Minibinder swaps against a winged helix-turn-helix protein

The target is a winged helix-turn-helix domain-containing protein from Candidatus Borkfalkia.

Target sequence: MNECMEAKREIAEKFMPCAKAIAALGNEARMRIVLALLHAPERGLRVGAVAERVHMSRSSATHHLAILKEAGLVSVLKEGTKNFYYMDADPELWGRLAALFSEISETVLRADEEGYPFGTCAAAEKEQKV

Starting binder: SEEEDEEDIKEIVELLIELLDLAEKIAEKNPKSELLYEIAKAIIIASIIRIITVPRGGGGLEEIKEEAKRLVEFFKSL

A model of the two together, with the target as the first chain:
Amino acid sequence: MNECMEAKREIAEKFMPCAKAIAALGNEARMRIVLALLHAPERGLRVGAVAERVHMSRSSATHHLAILKEAGLVSVLKEGTKNFYYMDADPELWGRLAALFSEISETVLRADEEGYPFGTCAAAEKEQKV
Amino acid sequence: SEEEDEEDIKEIVELLIELLDLAEKIAEKNPKSELLYEIAKAIIIASIIRIITVPRGGGGLEEIKEEAKRLVEFFKSL
Repeated sequence: MNECMEAKREIAEKFMPCAKAIAALGNEARMRIVLALLHAPERGLRVGAVAERVHMSRSSATHHLAILKEAGLVSVLKEGTKNFYYMDADPELWGRLAALFSEISETVLRADEEGYPFGTCAAAEKEQKV
Repeated sequence: SEEEDEEDIKEIVELLIELLDLAEKIAEKNPKSELLYEIAKAIIIASIIRIITVPRGGGGLEEIKEEAKRLVEFFKSL
């Protein structure tokens, strides 16, 4: 029981620093924008190119790119009057995201091997006391 | 190689877009499939993280691609 509860606590603690990035990625339109940027020239895409690839208006693309930028997922390279948006590969942010998802996966796998449904720590222990 | 990695990323991106489209259509047809749509979105987030963080040249991108193919097949069968 204590290991199960501790694992859930550790996941919650790793989640908090990632919450803004996950919220930004948890939107269908922004997922499509990020996917377009993953398959983009290294310098990135201008708003018009993003809008075209994702099939949205330029104003909508601008709005979503601002949210992604505020979350630290996207950055802007300015060349004169041109703004190129690209995936910010900041290893600290993406490393935290990767660590969170890895911890969730490991915890679920360990719980399955030990016979505890994830999220039911107390219920599983009750049945074993018979 | 770098050229193989770029092609793998392109293929993965195309598969993930297809998965998102499939999940959206399923959720529109059957409101009880809303959970599947949320699960598909979570998987896409995880895949984006993996594309960015896996080492190049180690087979990590190919593994992501094969997983994406199987997920698309699964959603097509629904």

All structures here are computed, and each outcome is a prediction drawn from the modelled interface, not a measurement.

1. The first design makes binder swaps I9D, K10R, E24D and K41L. In the starting parent sequence, I9 grazes target L38, K10 rests on target H39, E24 pairs with target R32 beside the like-charged E28, and K41 meets target M31. Looking at these swaps, the predicted binding verdict is unfavorable. No reliable pose emerges to show why.

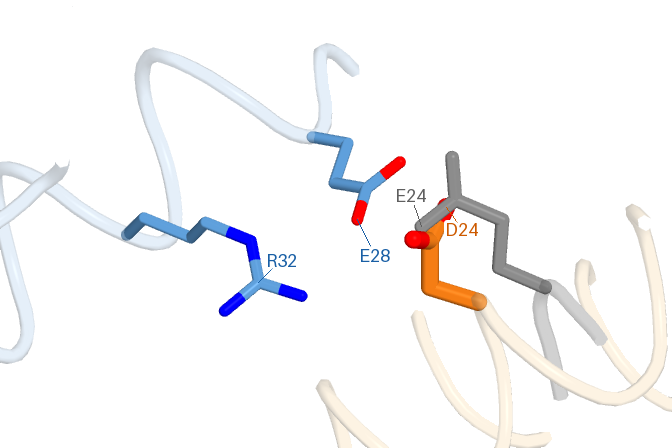
E24D near target E28 and R32, with the old side chain gray, the new one orange and target residues blue. Here and below, any dashes link polar atoms that lie close in one sampled model; the discussion ignores those that don't recur across predictions.

2. L20K and T53F replace a leucine lying against target E28 and R32 and a threonine against target W94 and A98. This variant is predicted to perform worse than the parent sequence. Its placement is uncertain, though a lysine near R32 could be repelled, and phenylalanine may crowd W94.

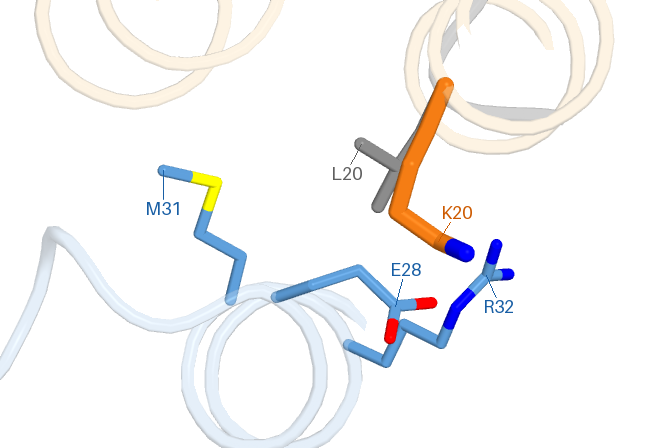
L20K laid onto the parent pose, with target E28, M31 and R32.

3. K10R and D21E keep their charges while enlarging the residues that touch target H39 and form a salt bridge with target R32, respectively. The mutant's predicted classification is affinity-reducing. There is no dependable pose, but the result suggests that side-chain shape matters as well as charge.

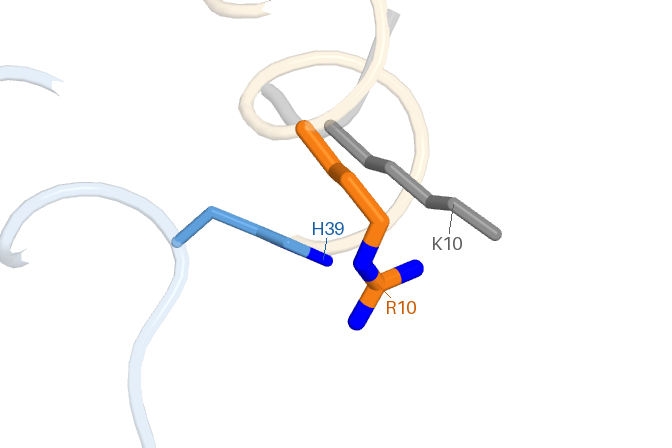
K10R laid onto the parent pose, beside target H39.

4. V13A shortens a first-helix residue touching target L35 and H39, and I52M alters a second-helix residue touching target L38 and W94. The pair is flagged for a large predicted affinity gain and is carried forward. M52 keeps W94 and reaches target M87 and A89, while A13 meets L38 and H39. Binder I9 settles against L38 and binder E14 hydrogen-bonds to H39, although binder I45 and A46 leave target F101. Flexible methionine may fit its patch better, and alanine may let the first helix approach; neither is tested alone.

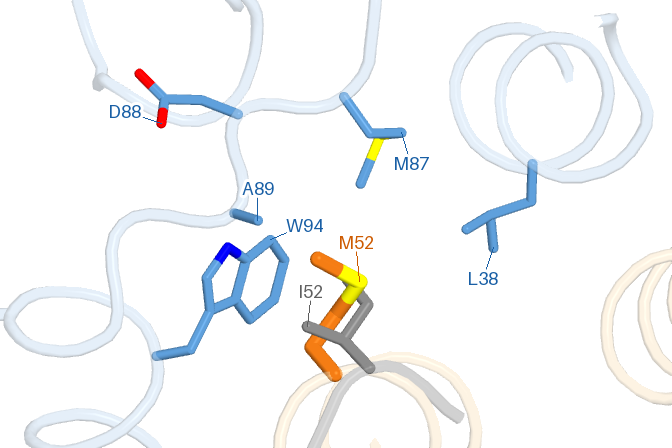
I52M among target L38, M87, D88, A89 and W94.

5. This design combines L20I, D21E, I44V and M52I. Binder L20 and D21 work against target E28 and R32, I44 touches target L35, and M52 spans target M87, A89 and W94. For this set, the computed binding verdict is strongly unfavorable. The pose is unresolved; giving up methionine's reach is one plausible cost.

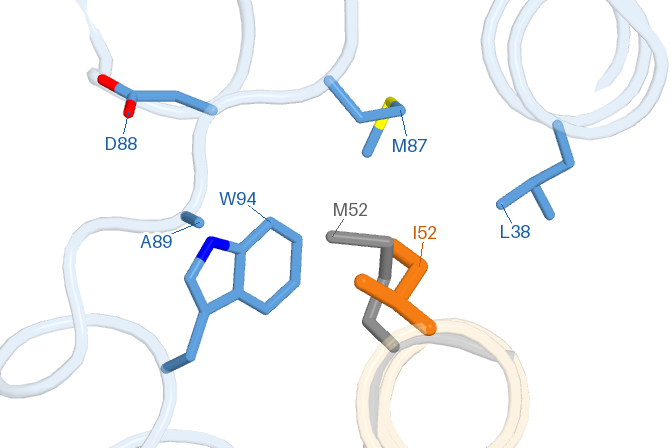
M52I with target L38, M87, D88, A89 and W94.

6. I43H changes a residue with no stable target contact, and I45M changes one resting on target L25 and M31. Against the target, the variant is predicted to perform far better than the parent sequence, and both swaps are kept. M45 holds those contacts and adds target I22 and F101, while H43 still has no lasting partner. A longer reach into this nonpolar patch may explain the gain, though an indirect contribution from H43 remains possible.

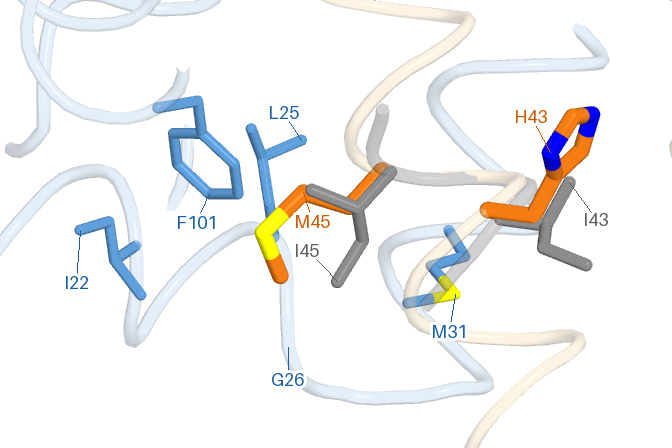
I45M and I43H, with target I22, L25, G26, M31 and F101.

7. The swaps are E14D, E24R, A46E and E62K. Binder E14 hydrogen-bonds to target H39, and E24 pairs with target R32 but sits near target E28; binder A46 and E62 have no steady partners. The predicted classification is affinity-enhancing, and all four enter the parent sequence. R24 forms a salt bridge with E28, D14 keeps the hydrogen bond, and binder Y37 comes against E28. Positions 46 and 62 remain unengaged. Turning repulsion into attraction is the likeliest contributor, though it is not isolated.

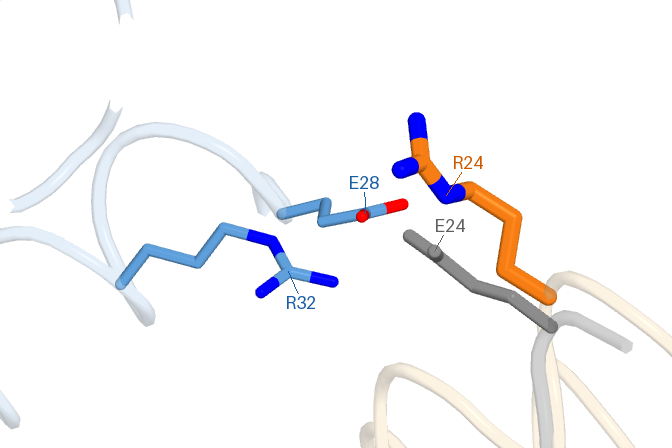
E24R beside target E28 and R32.

8. Next come A13G, L20A, R24A and T53H. Binder A13 touches target H39, L20 and R24 engage the target's E28/R32 patch, and T53 meets target W94 and A98. The flag here is a large predicted affinity loss. The three shortened residues only graze the target, H53 retains just A98, and both the E28 salt bridge and binder D14's hydrogen bond disappear. Removing so much side chain probably loosens the first helix's hold.

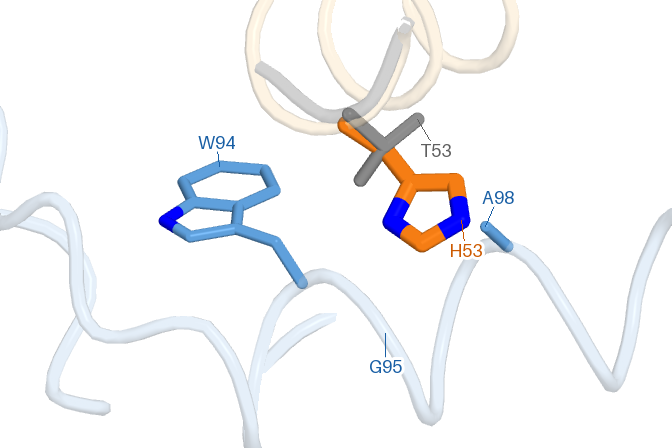
T53H near target W94, G95 and A98.

9. L16F, L20Y, Y37L and I44L go in together. Binder L16 touches target L35, L20 lies on target E28 and R32, Y37 hydrogen-bonds to E28, and I44 meets target M31. Looking at the group, the modelled binding verdict is strongly unfavorable. With no trustworthy pose, crowding by the new rings and loss of Y37's hydroxyl are only candidate causes.

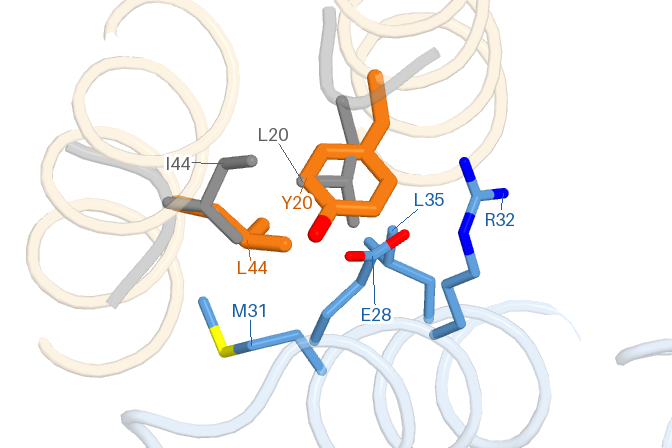
L20Y and I44L, with target E28, M31, R32 and L35.

10. K41M, I44Y, M45I and M52I all fall on the binder's second helix. K41 and I44 touch target M31, M45 touches target I22 and L25, and M52 covers target M87, A89 and W94. The design is expected to perform far worse than the parent sequence. It cannot be placed reliably, but both methionines revert to branched isoleucine, which may shorten the helix's reach.

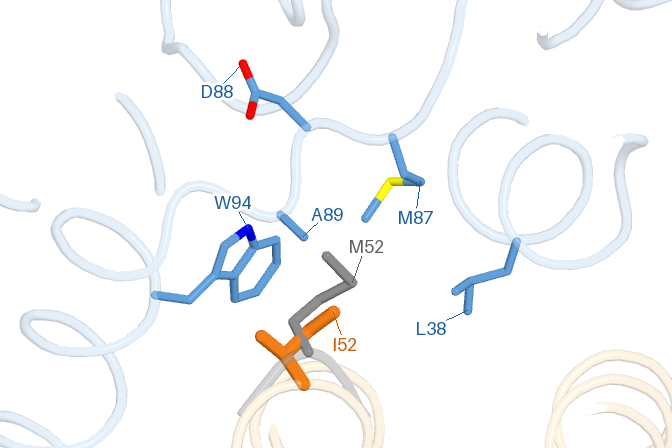
M52I beside target L38, M87, D88, A89 and W94.

11. K41W replaces a contact with target M31, and T53K one with target W94 and A98. The computed classification is strongly affinity-reducing. Yet W41 adds target L25 and G26, with a hydrogen bond to the L25 backbone, and K53 adds target G95. Binder M45 loses target I22, perhaps displaced by tryptophan, but the contacts do not readily explain so large a drop.

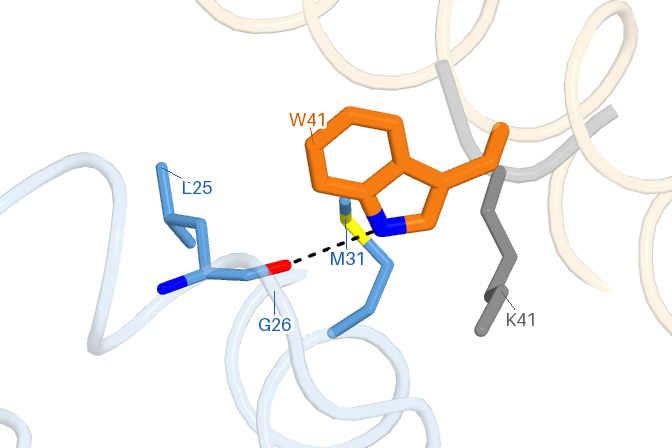
K41W with target L25, G26 and M31.

12. R24L and I48W replace the arginine paired with target E28 and the isoleucine seated among target V34, L35 and W94. These swaps are flagged for a large predicted affinity loss. No clear binding arrangement results. Leucine cannot form the salt bridge, and tryptophan may be too big for its site.

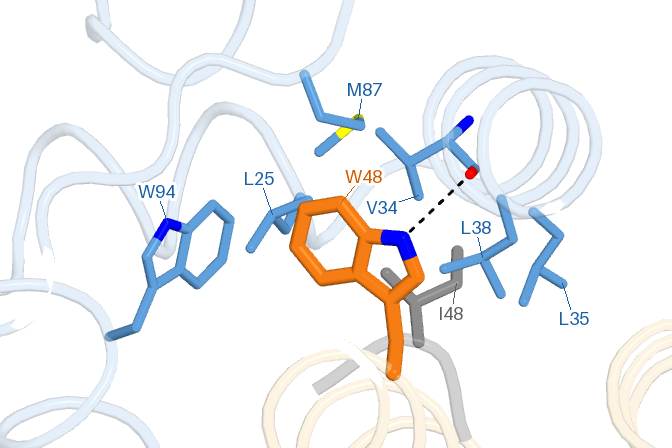
I48W among target L25, V34, L35, L38, M87 and W94.

13. This design carries D21E, R24M, K41L and I49Y. Binder D21 and R24 pair with target R32 and E28, K41 touches target M31, and I49 nests among target W94, L97, A98 and F101. The predicted binding verdict is strongly unfavorable. The binder shifts: Y49 meets target P91, W94 and G95, and L41 moves to F101. E21 keeps its salt bridge, but M24 merely rests on E28 and binder D14 loses its bond to target H39. Tyrosine may not fit where isoleucine sits.

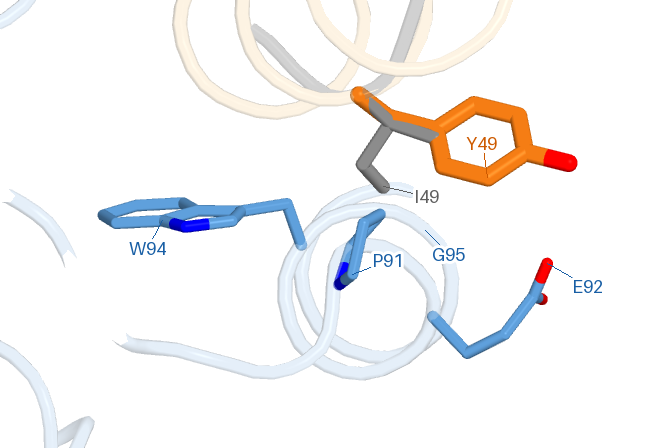
I49Y with target P91, E92, W94 and G95, the old binder laid onto the new pose.

14. L20N makes the contact with target E28 and R32 polar, and I49V trims the residue against target W94, L97, A98 and F101. The variant is predicted to fare far worse than the parent sequence. V49 keeps its partners, perhaps less snugly. N20 hydrogen-bonds to E28 but leaves R32, binder D21 nears the like-charged E28, and binder A13 and D14 lose target H39. The new bond seems insufficient to offset these changes.

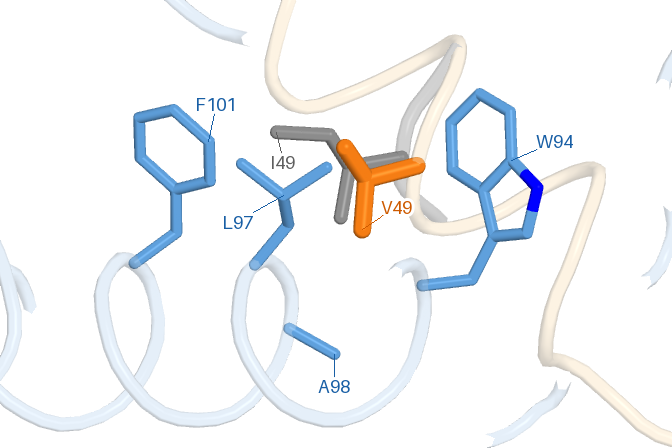
I49V among target W94, L97, A98 and F101.

15. K10N, I17R, D21E and I44V alter residues facing target H39, L35, R32 and M31, respectively. The mutant's modelled classification is strongly affinity-reducing. N10 and V44 keep their partners, but R17 only brushes R32 and L35, and E21 loses the salt bridge. Arginine probably suits nonpolar L35 poorly and may repel R32.

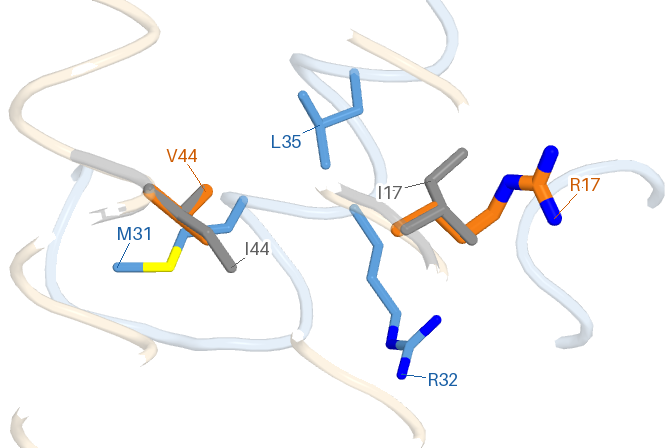
I44V and I17R, with target M31, R32 and L35.

16. K10H changes a residue on target H39, and M45V shortens one on target I22 and L25. The flag is a possible no-op for predicted affinity, and the parent sequence stays. H10 retains H39, while V45 keeps L25 and loses I22. The I22 contact therefore appears dispensable, unless histidine compensates for it.

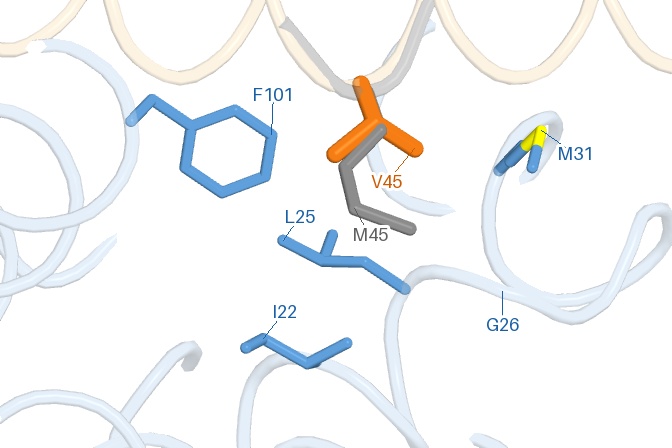
M45V near target I22, L25, G26, M31 and F101.

17. I9W and I51Y put aromatic rings at two binder positions that touch target L38. Looking at the pair, the predicted binding verdict is strongly unfavorable. Both still touch L38, and W9 hydrogen-bonds to its backbone, but binder M52 loses target M87. The added bulk may disturb that neighboring fit.

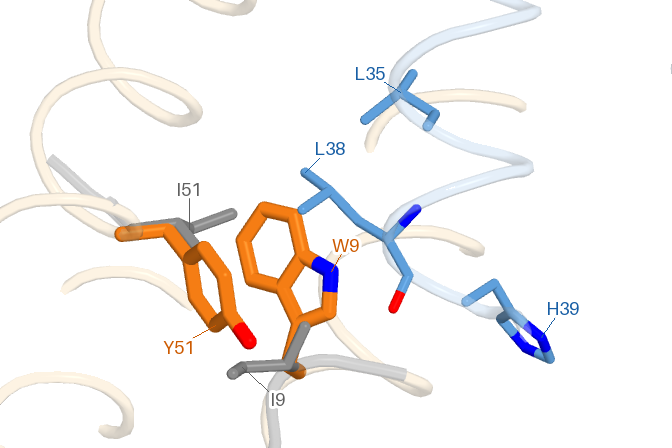
I9W and I51Y, with target L35, L38 and H39.

18. D14F replaces the hydrogen-bond partner of target H39, and M45N the methionine on target I22 and L25. Against the target, this design is predicted to perform worse than the parent sequence. F14 hardly reaches H39, while N45 touches target L25 and M31 and bonds to the L25 backbone. Losing the H39 bond or placing an amide in a nonpolar patch could be responsible.

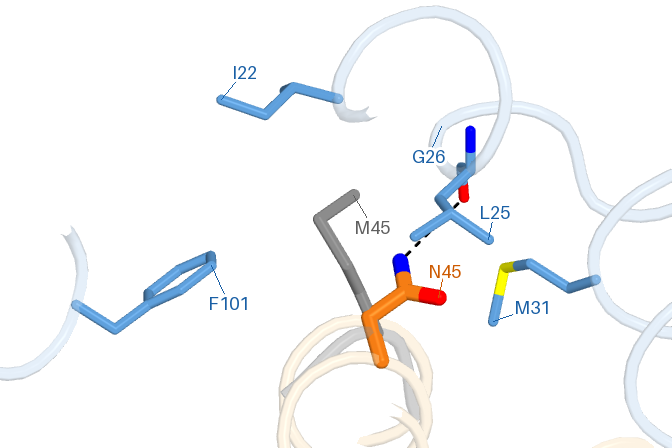
M45N near target I22, L25, G26, M31 and F101.

19. L20F enlarges the residue on target E28 and R32, and I48S shrinks the one among target V34, L35 and W94. The predicted classification is strongly affinity-reducing. The model settles on no reliable pose; serine may leave a hydrophobic site underfilled, and phenylalanine may crowd its neighbors.

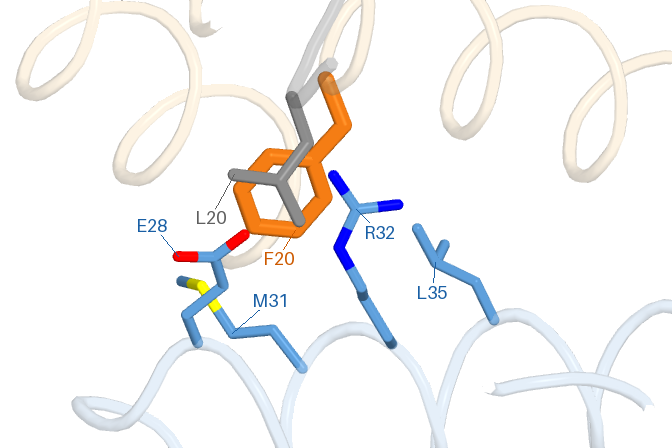
L20F beside target E28, M31, R32 and L35.

The best overall is design 7, predicted to bind far better than the start. It carries V13A, E14D, E24R, I43H, I45M, A46E, I52M and E62K.

Final binder: SEEEDEEDIKEIADLLIELLDLARKIAEKNPKSELLYEIAKAHIMESIIRIMTVPRGGGGLKEIKEEAKRLVEFFKSL

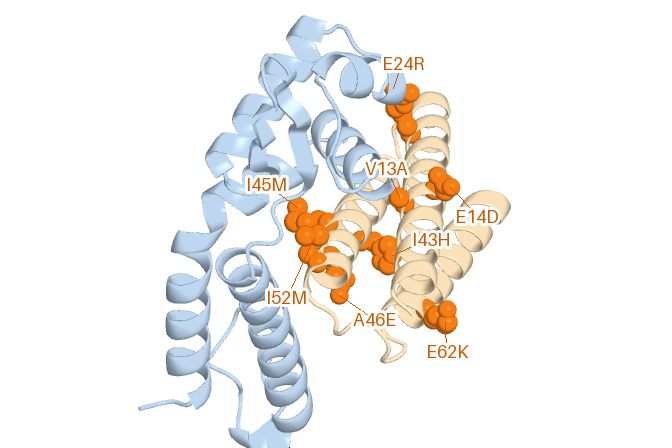
The final complex, with the target pale blue, the binder pale orange and side chains that differ from the start as orange spheres.

The predictions favor medium-sized nonpolar side chains on the binder's second helix: I48 against target V34, L35 and W94, I49 against target W94, L97, A98 and F101, and flexible M52 reaching target M87 and A89. Binder position 45 suits methionine beside target L25, although valine appears tolerated alongside K10H.

On the first helix, they favor small A13 and hydrogen-bonding D14 at target H39, aliphatic L16 and I17 on target L35, and leucine at position 20. The target's charged patch is best met by opposite charges, binder D21 for R32 and binder R24 for E28, with binder Y37 adding a hydrogen bond to E28.

The predictions disfavor designs that put aromatic bulk at binder positions 9, 48, 49 or 51, replace L20, K41 or T53, lengthen D21, or remove R24's charge. These swaps all come in groups, so individual blame is uncertain. Extra hydrogen bonds do not ensure better predicted binding when existing contacts are lost along the way.